Editing a minibinder against HipA

The target is HipA, a bacterial serine/threonine-protein kinase, and the chain used here may be a single domain of it. Its binding site is made mostly of loops and helices and mixes hydrophobic with polar side chains.

Target sequence: MRAMEIYYKGMLAGTLKEIHRTQYVFRYDDIYFNDSNKPAISLTLPKNQQEYSSPYLFPVFFNMLSEGVNRTLQCTHLRIDEDDHFGLLAATAQYDTIGALTVKPMVDG

Starting binder, 85 residues: GPILLASEFVDSGDKQYKVELYKKDDEYFELVVKDENGNVVESFKIRIDNRPYIDYTLESLFKALPDDNAKEMVDEYKEIIKEAQ

This is the structural model for those sequences.
Amino acid sequence: MRAMEIYYKGMLAGTLKEIHRTQYVFRYDDIYFNDSNKPAISLTLPKNQQEYSSPYLFPVFFNMLSEGVNRTLQCTHLRIDEDDHFGLLAATAQYDTIGALTVKPMVDG
Amino acid sequence: GPILLASEFVDSGDKQYKVELYKKDDEYFELVVKDENGNVVESFKIRIDNRPYIDYTLESLFKALPDDNAKEMVDEYKEIIKEAQ
């Protein structure tokens, strides 16, 4: 299992977990979820529900990944499998992202 | 350039969105959600050869926009994508 924190405009919004390659869970942070002034991170993940589960990486995160030649170059340089969408997201979306979302990988102790 | 394939207005409570479907290029469709002022609120790129992910993305978006016609819109967009693949 791998996990990362998801930040919206620098505020902790939730946690994305990869249980395995076909099971993803996103859970809004309790404070972020209960603050009616903080928006959903995506139209596909409304705040009428705190936790989401999917066999696919959620579309909002998939859209943060590079495309085409740039993605291939990133995977080669980082030694990450091109099918490892979670790993690529963790390695490339901690900074320098387009839009409001950034990520912070979590390390189990 | 991108080719507009479909456009529908979606009522979500007090707000209205416009959901546009594009064939972006030979590799991607793009689903673009616009607000009432025409500003892009969110977009989703979708690989044209990944059918389960296309279906998942459409269903996720339209389920989250509680329009009475959401189910019919999903079915329509799926059919349009099938024709354009």
């Amino acid at each position: 299992m791998r996990a990362m924190e998801i930040y919206y405009k620098g505020m902790l919004a939730g946690t994305l977990k990869e249980i395995h390659r076909t099971q993803y869970v996103f859970r809004y942070d309790d404070i972020y979820f209960n603050d009616s002034n903080k928006p959903a991170i995506s139209l596909t993940l409304p705040k009428n529900q705190q936790e989401y589960s999917s066999p696919y990486l959620f579309p909002v995160f998939f859209n943060m990944l590079s495309e085409g030649v740039n993605r291939t170059l990133q995977c080669t340089h980082l030694r990450i499998d091109e099918d490892d969408h979670f790993g690529l997201l963790a390695a490339t979306a901690q900074y320098d992202t387009i839009g409001a979302l950034t990520v912070k990988p979590m390390v189990d102790g | 350039g991108p080719i507009l394939l479909a456009s529908e207005f979606v009522d979500s409570g007090d707000k209205q969105y416009k959901v546009e479907l594009y064939k972006k290029d030979d590799e991607y469709f793009e689903l673009v959600v616009k607000d009432e002022n025409g500003n892009v609120v969110e977009s989703f790129k979708i690989r044209i050869d990944n059918r389960p992910y296309i279906d998942y993305t459409l269903e996720s978006l339209f389920k989250a926009l509680p329009d009475d016609n959401a189910k019919e819109m999903v079915d329509e967009y799926k059919e349009i994508i099938k024709e354009a693949q």

At the start, the binder's fourth strand lies against target S42, L43, T44, P59, N63 and E67, while its first helix reaches from target Y56 and F62 to L43 and P46. Every structure and outcome here is a prediction, and none rests on a binding measurement. Each round edits the running best and is compared with it.

Round 1. What does Y53M, in the binder's first helix, do?

Result: The design ranks about the same, so the start remains the running best. The tyrosine touches target Y56, P59 and F62 and hydrogen bonds to the L57 backbone. Methionine keeps only F62. Although contacts also shift elsewhere, this suggests that the tyrosine's other interactions are dispensable.

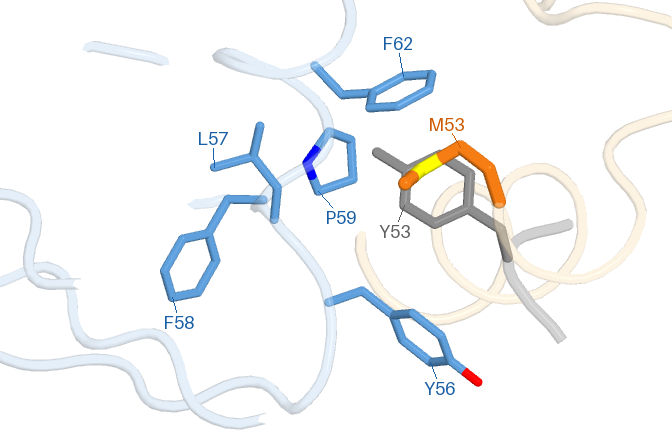
Y53M is shown with the old side chain gray, the new one orange, and target Y56, L57, P59 and F62 blue. Throughout, dashed lines are the polar contacts of just the one model drawn; some don't hold up in repeat predictions, and the text doesn't count them.

Round 2. How does Y56H + A64G, both in the first helix, fare?

Result: It ranks better, and both edits are carried forward. Binder H56 still touches target Y56 and P59, but trades a hydrogen bond to S54 for one to the L57 backbone. Binder A64 rests against target T44 and P46, whereas glycine only grazes L43 and P46. Neither edit can be credited alone.

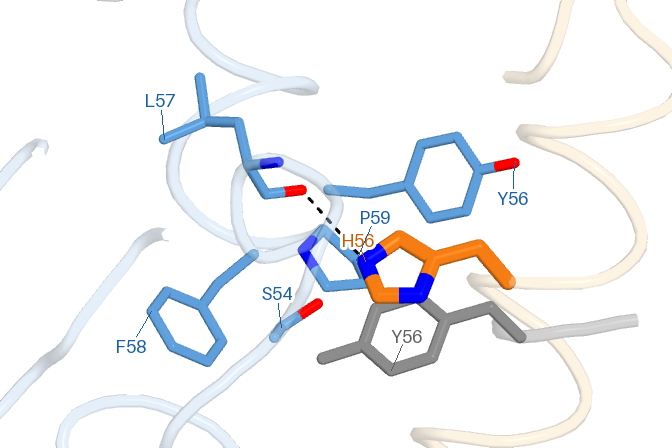
Y56H is shown with target S54, Y56, L57 and P59.

Round 3. What comes of Y53F + L65D in the same helix?

Result: The pair ranks worse and is dropped. Phenylalanine keeps the tyrosine's contacts with target P59 and F62. Binder L65 lies against target L43, while aspartate leaves it and only brushes N48. Swapping a hydrophobic contact for a charge is a plausible cost, even though binder L61 and F62 pick up contacts with target L43.

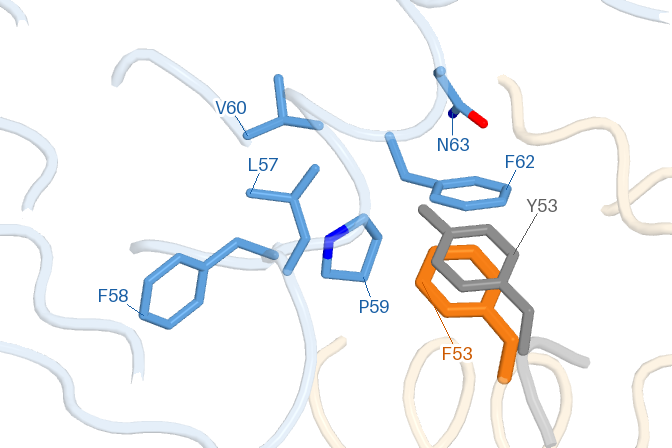
Y53F appears beside target L57, P59, F62 and N63.

Round 4. What happens with Y17L + F44Q, in the second and fourth strands?

Result: The design ranks far worse and is discarded. Beforehand, binder Y17 touches target L43, and binder F44 sits against target T44 and P59. The edited binder cannot be placed reliably, so its contacts are unknown. Losing aromatic packing at either position could be responsible.

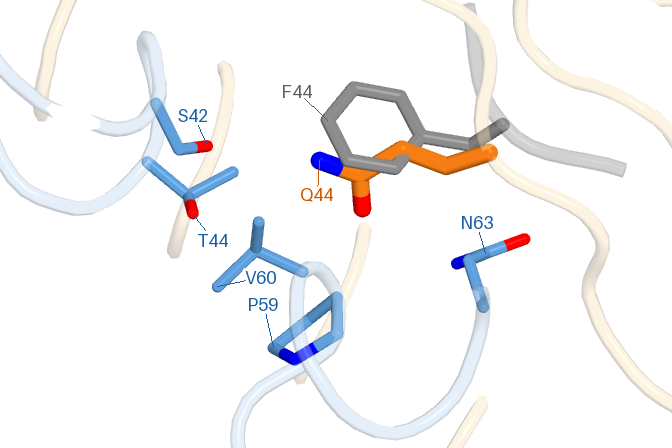
F44Q is drawn with target T44, P59, V60 and N63.

Round 5. How does F44I fare?

Result: This single edit ranks far worse, so F44 stays. Isoleucine only skims target T44 and P59, where the ring sits snugly, and binder S43 loses its backbone hydrogen bond to target N63. Hydrophobicity alone seems insufficient here: a shorter, branched side chain probably cannot fill the space of a flat ring.

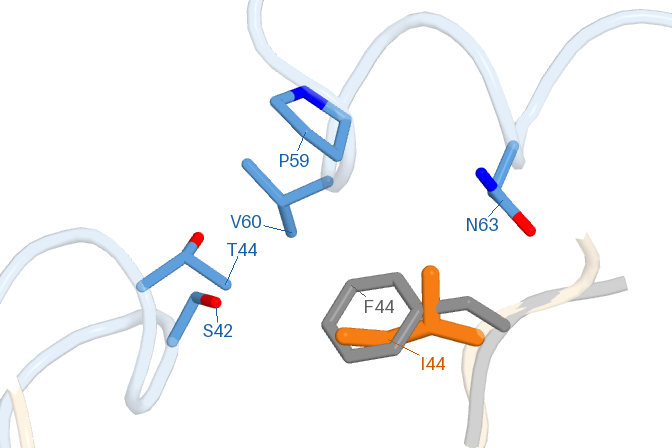
F44I is shown near target T44, P59 and N63.

Round 6. What does E42N + F44M do in the fourth strand?

Result: It ranks far worse and is set aside. Binder E42 hydrogen bonds to target S42 and the L43 backbone, close to where binder F44 meets target T44 and P59. No dependable placement emerges after the edits. Asparagine may be too short and methionine too flexible, but their effects cannot be separated.

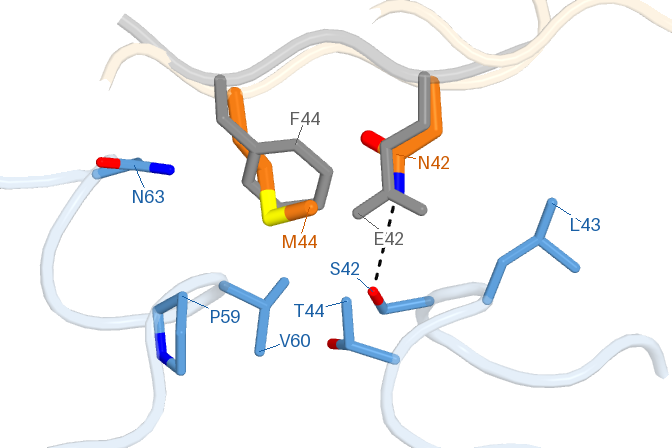
E42N + F44M is shown with target S42, L43, T44 and P59.

Round 7. What about S43T + P52I, in the fourth strand and first helix?

Result: The pair ranks better and joins the running best. Binder T43 retains the backbone hydrogen bond to target N63, and I52, like the proline, touches target Y56. Neighbouring binder Y53 gains target Y56 and loses P59. Threonine's preference for strands or isoleucine's larger hydrophobic surface might help, though neither is tested alone.

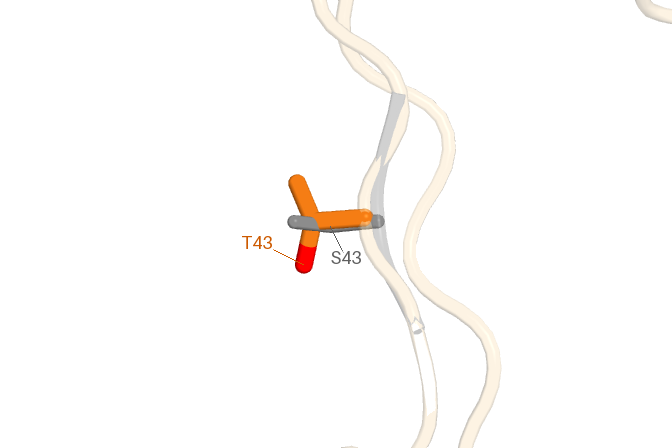
S43T is shown with no target residue near enough to draw.

Round 8. What is the effect of P66G, in a binder loop?

Result: The design ranks better, and G66 is kept. Neither residue makes a lasting contact with the target, so contacts do not explain the gain. Glycine may let the backbone relax just after the first helix.

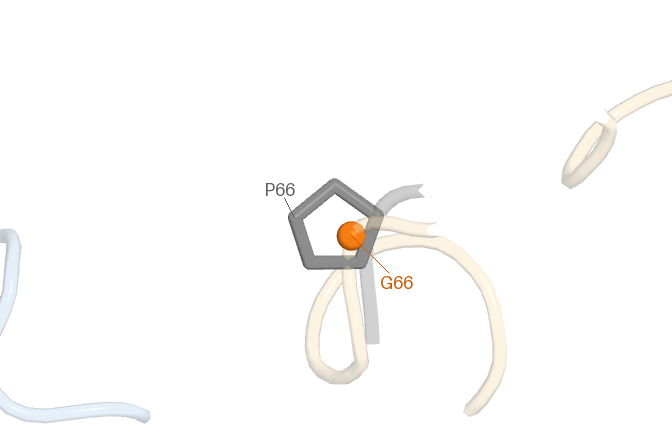
P66G appears with no target residue close enough to include.

Round 9. How does K45V + Y53L, in the fourth strand and first helix, compare?

Result: It ranks worse, and neither edit is kept. Valine preserves the backbone hydrogen bond to target N63 but lacks the lysine's contact with E67. Leucine touches target F62 while giving up Y56 and L57. Either loss could matter, as could removing a positive charge near an acidic residue.

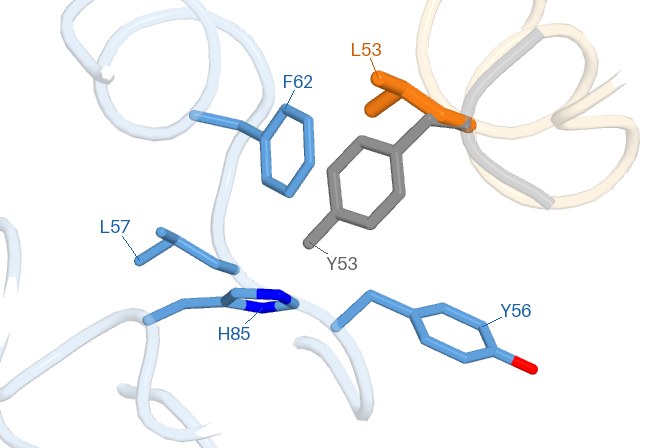
Y53L is drawn beside target Y56, L57, F62 and H85.

Round 10. What does K45R do?

Result: The ranking is essentially unchanged, and K45 stays. Arginine keeps the positive charge and the backbone hydrogen bond to target N63, but no longer touches E67. That particular contact therefore seems to contribute little.

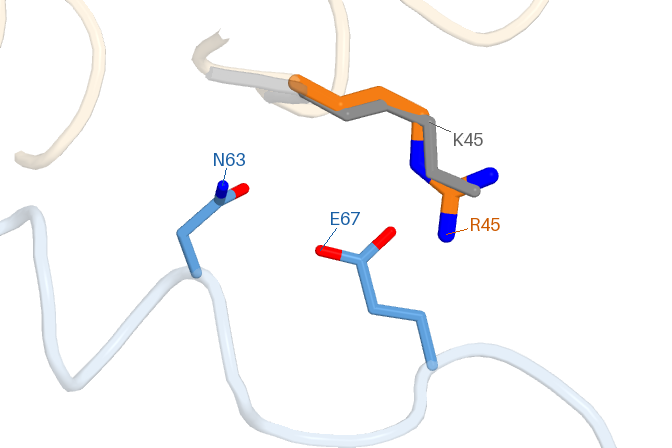
K45R is shown with target N63 and E67.

Round 11. What follows from H56Y + K63Q in the first helix?

Result: The pair ranks about level with the running best and is not adopted. Tyrosine hydrogen bonds to target S54 in place of the L57 backbone, and adds F58 to the contacts with Y56 and P59. Binder position 63 has no steady partner on the target either way. Restoring tyrosine at no evident cost cautions against crediting histidine alone for round 2.

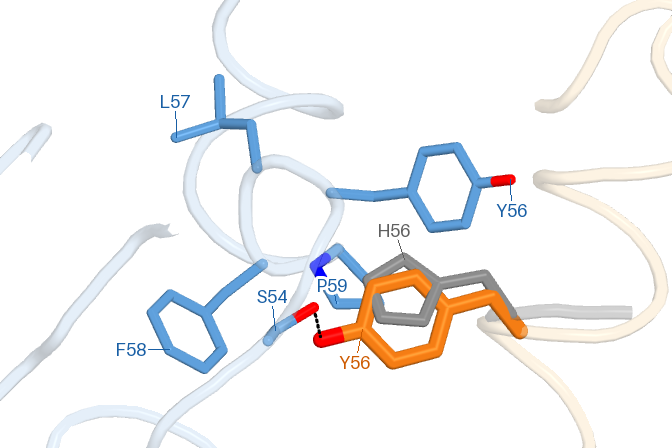
H56Y appears with target S54, Y56, L57, F58 and P59.

Round 12. How does H56F + E79R, in the first and second helices, fare?

Result: It ranks about the same, leaving the running best in place. Phenylalanine lies against target Y56, F58 and P59 without the histidine's hydrogen bond, and neither residue at binder position 79 engages the target steadily. A ring at binder position 56 may matter more than any particular hydrogen bond.

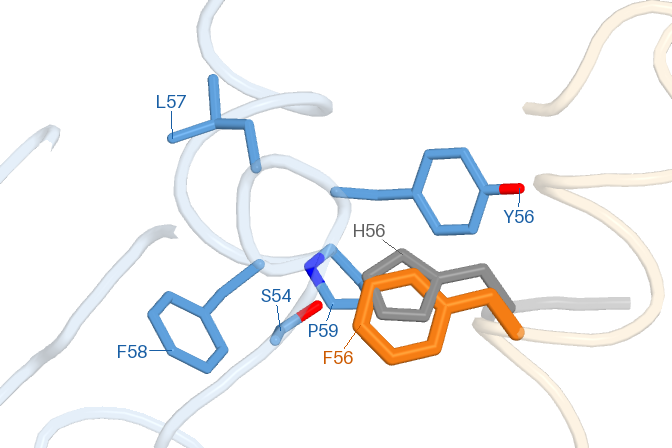
H56F is drawn with target Y56, L57, F58 and P59.

Round 13. What does Y53M do in the present running best?

Result: Again the ranking holds about steady, and Y53 stays. Methionine keeps target F62 but loses Y56 and L57, while binder H56 gains a hydrogen bond to target S54. As in round 1, a flexible hydrophobic side chain appears to be an adequate substitute.

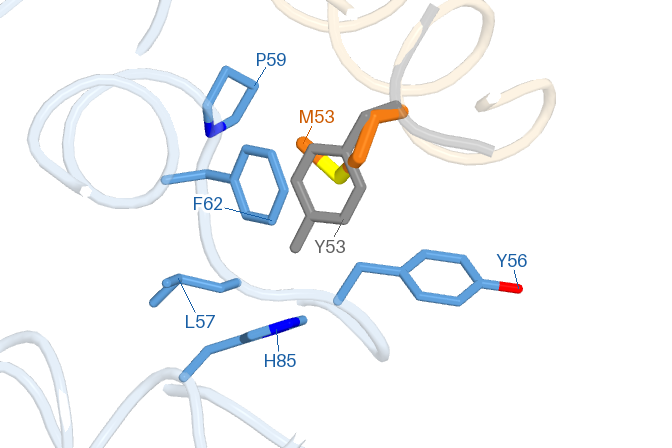
Y53M is shown near target Y56, L57, F62 and H85.

Round 14. What happens with E42Y in the fourth strand?

Result: The design ranks far worse, so E42 is retained. Tyrosine touches target S42 and L43 but makes neither of the glutamate's hydrogen bonds to them. Since this edit stands alone, it suggests that packing cannot replace those polar interactions.

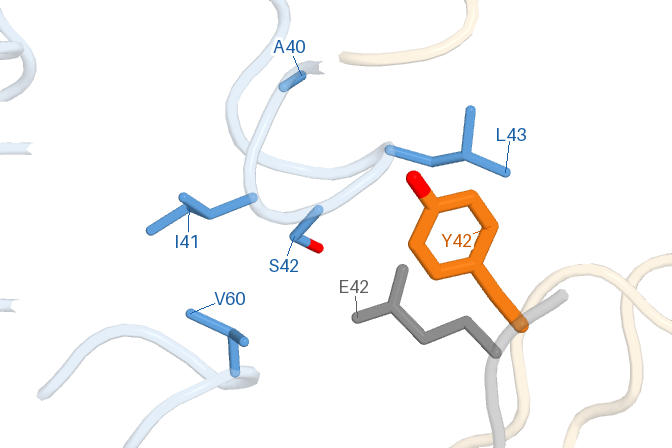
E42Y appears beside target I41, S42 and L43.

Round 15. What comes of Y53Q + G64Y in the first helix?

Result: This pair ranks far worse and is dropped. Glutamine keeps only target F62, as methionine does, but puts a polar group by that ring. Binder Y64 reaches target T44 and P46, where glycine makes hardly any contact. Polarity at the first position or bulk at the second could explain the fall.

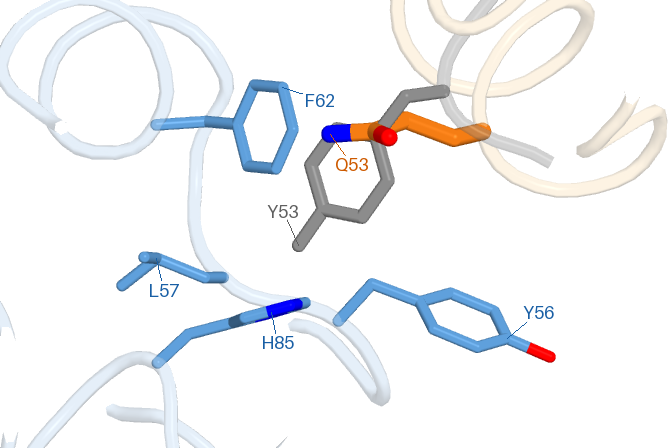
Y53Q is shown with target Y56, L57, F62 and H85.

Round 16. How does T43I + S60L, in the fourth strand and first helix, compare?

Result: It ranks worse and is not carried forward. With isoleucine, the backbone hydrogen bond to target N63 fades to a glancing contact. Leucine meets target T44 and P59 just as serine does, while binder H56 switches its hydrogen bond from target L57 to S54. The larger side chains may shift how the binder sits.

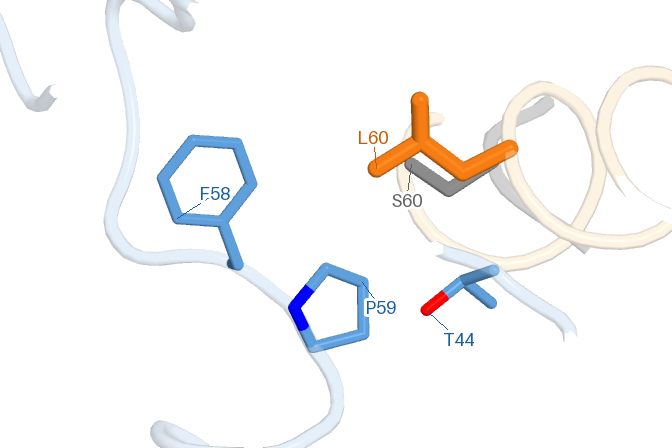
S60L is drawn near target T44, F58 and P59.

Round 17. What does Y17H + L61F, in the second strand and first helix, do?

Result: The design ranks far worse, and the running best stands. Histidine maintains the tyrosine's contact with target L43. Binder L61 fits against target L43 and T44, whereas phenylalanine loses L43 and scarcely reaches T44. The ring may fit poorly, though Y17H could share the blame, and new hydrogen bonds to target E67 and S54 do not compensate.

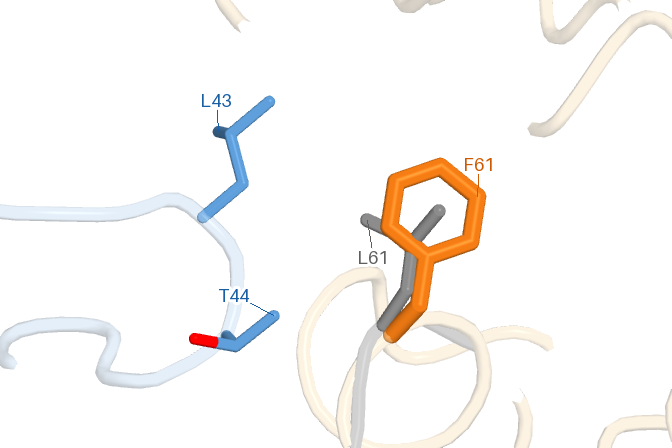
L61F is shown with target L43 and T44.

The overall best design comes from round 8 and carries S43T + P52I + Y56H + A64G + P66G. It ranks far better than the start, and its interface is predicted with confidence.

Final binder: GPILLASEFVDSGDKQYKVELYKKDDEYFELVVKDENGNVVETFKIRIDNRIYIDHTLESLFKGLGDDNAKEMVDEYKEIIKEAQ

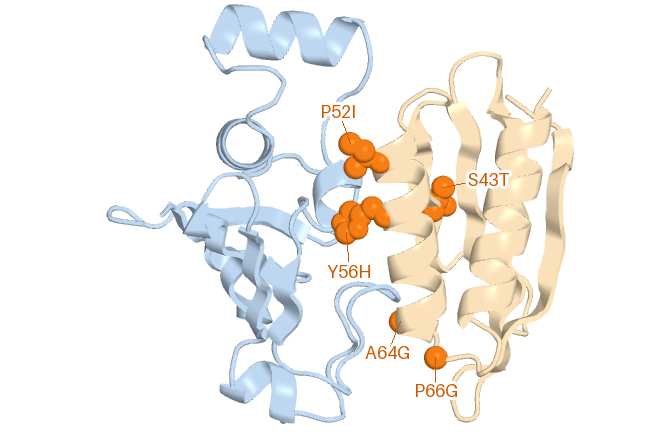
The whole final complex shows the target in pale blue and the binder in pale orange, with side chains that differ from the start as orange spheres.

The predictions favor a binder whose fourth strand offers glutamate at position 42, hydrogen bonding to target S42 and L43, and phenylalanine at 44, resting on target T44 and P59. These have the clearest support, since a single edit at either ranks far worse. Binder T43 and K45 add backbone hydrogen bonds to target N63, and arginine serves about equally at 45.

In the binder's first helix, the predictions accept tyrosine or methionine at 53 against target F62, and histidine, tyrosine or phenylalanine at 56 against target Y56 and P59. The favored design also sets binder I52 against target Y56, gathers binder Y17, V33, V41, L61 and L65 around target L43, and has glycine at loop position 66. On the weaker evidence of paired edits, the changes to avoid in the binder are added bulk at 60, 61 and 64, a polar amide at 53 and a negative charge at 65.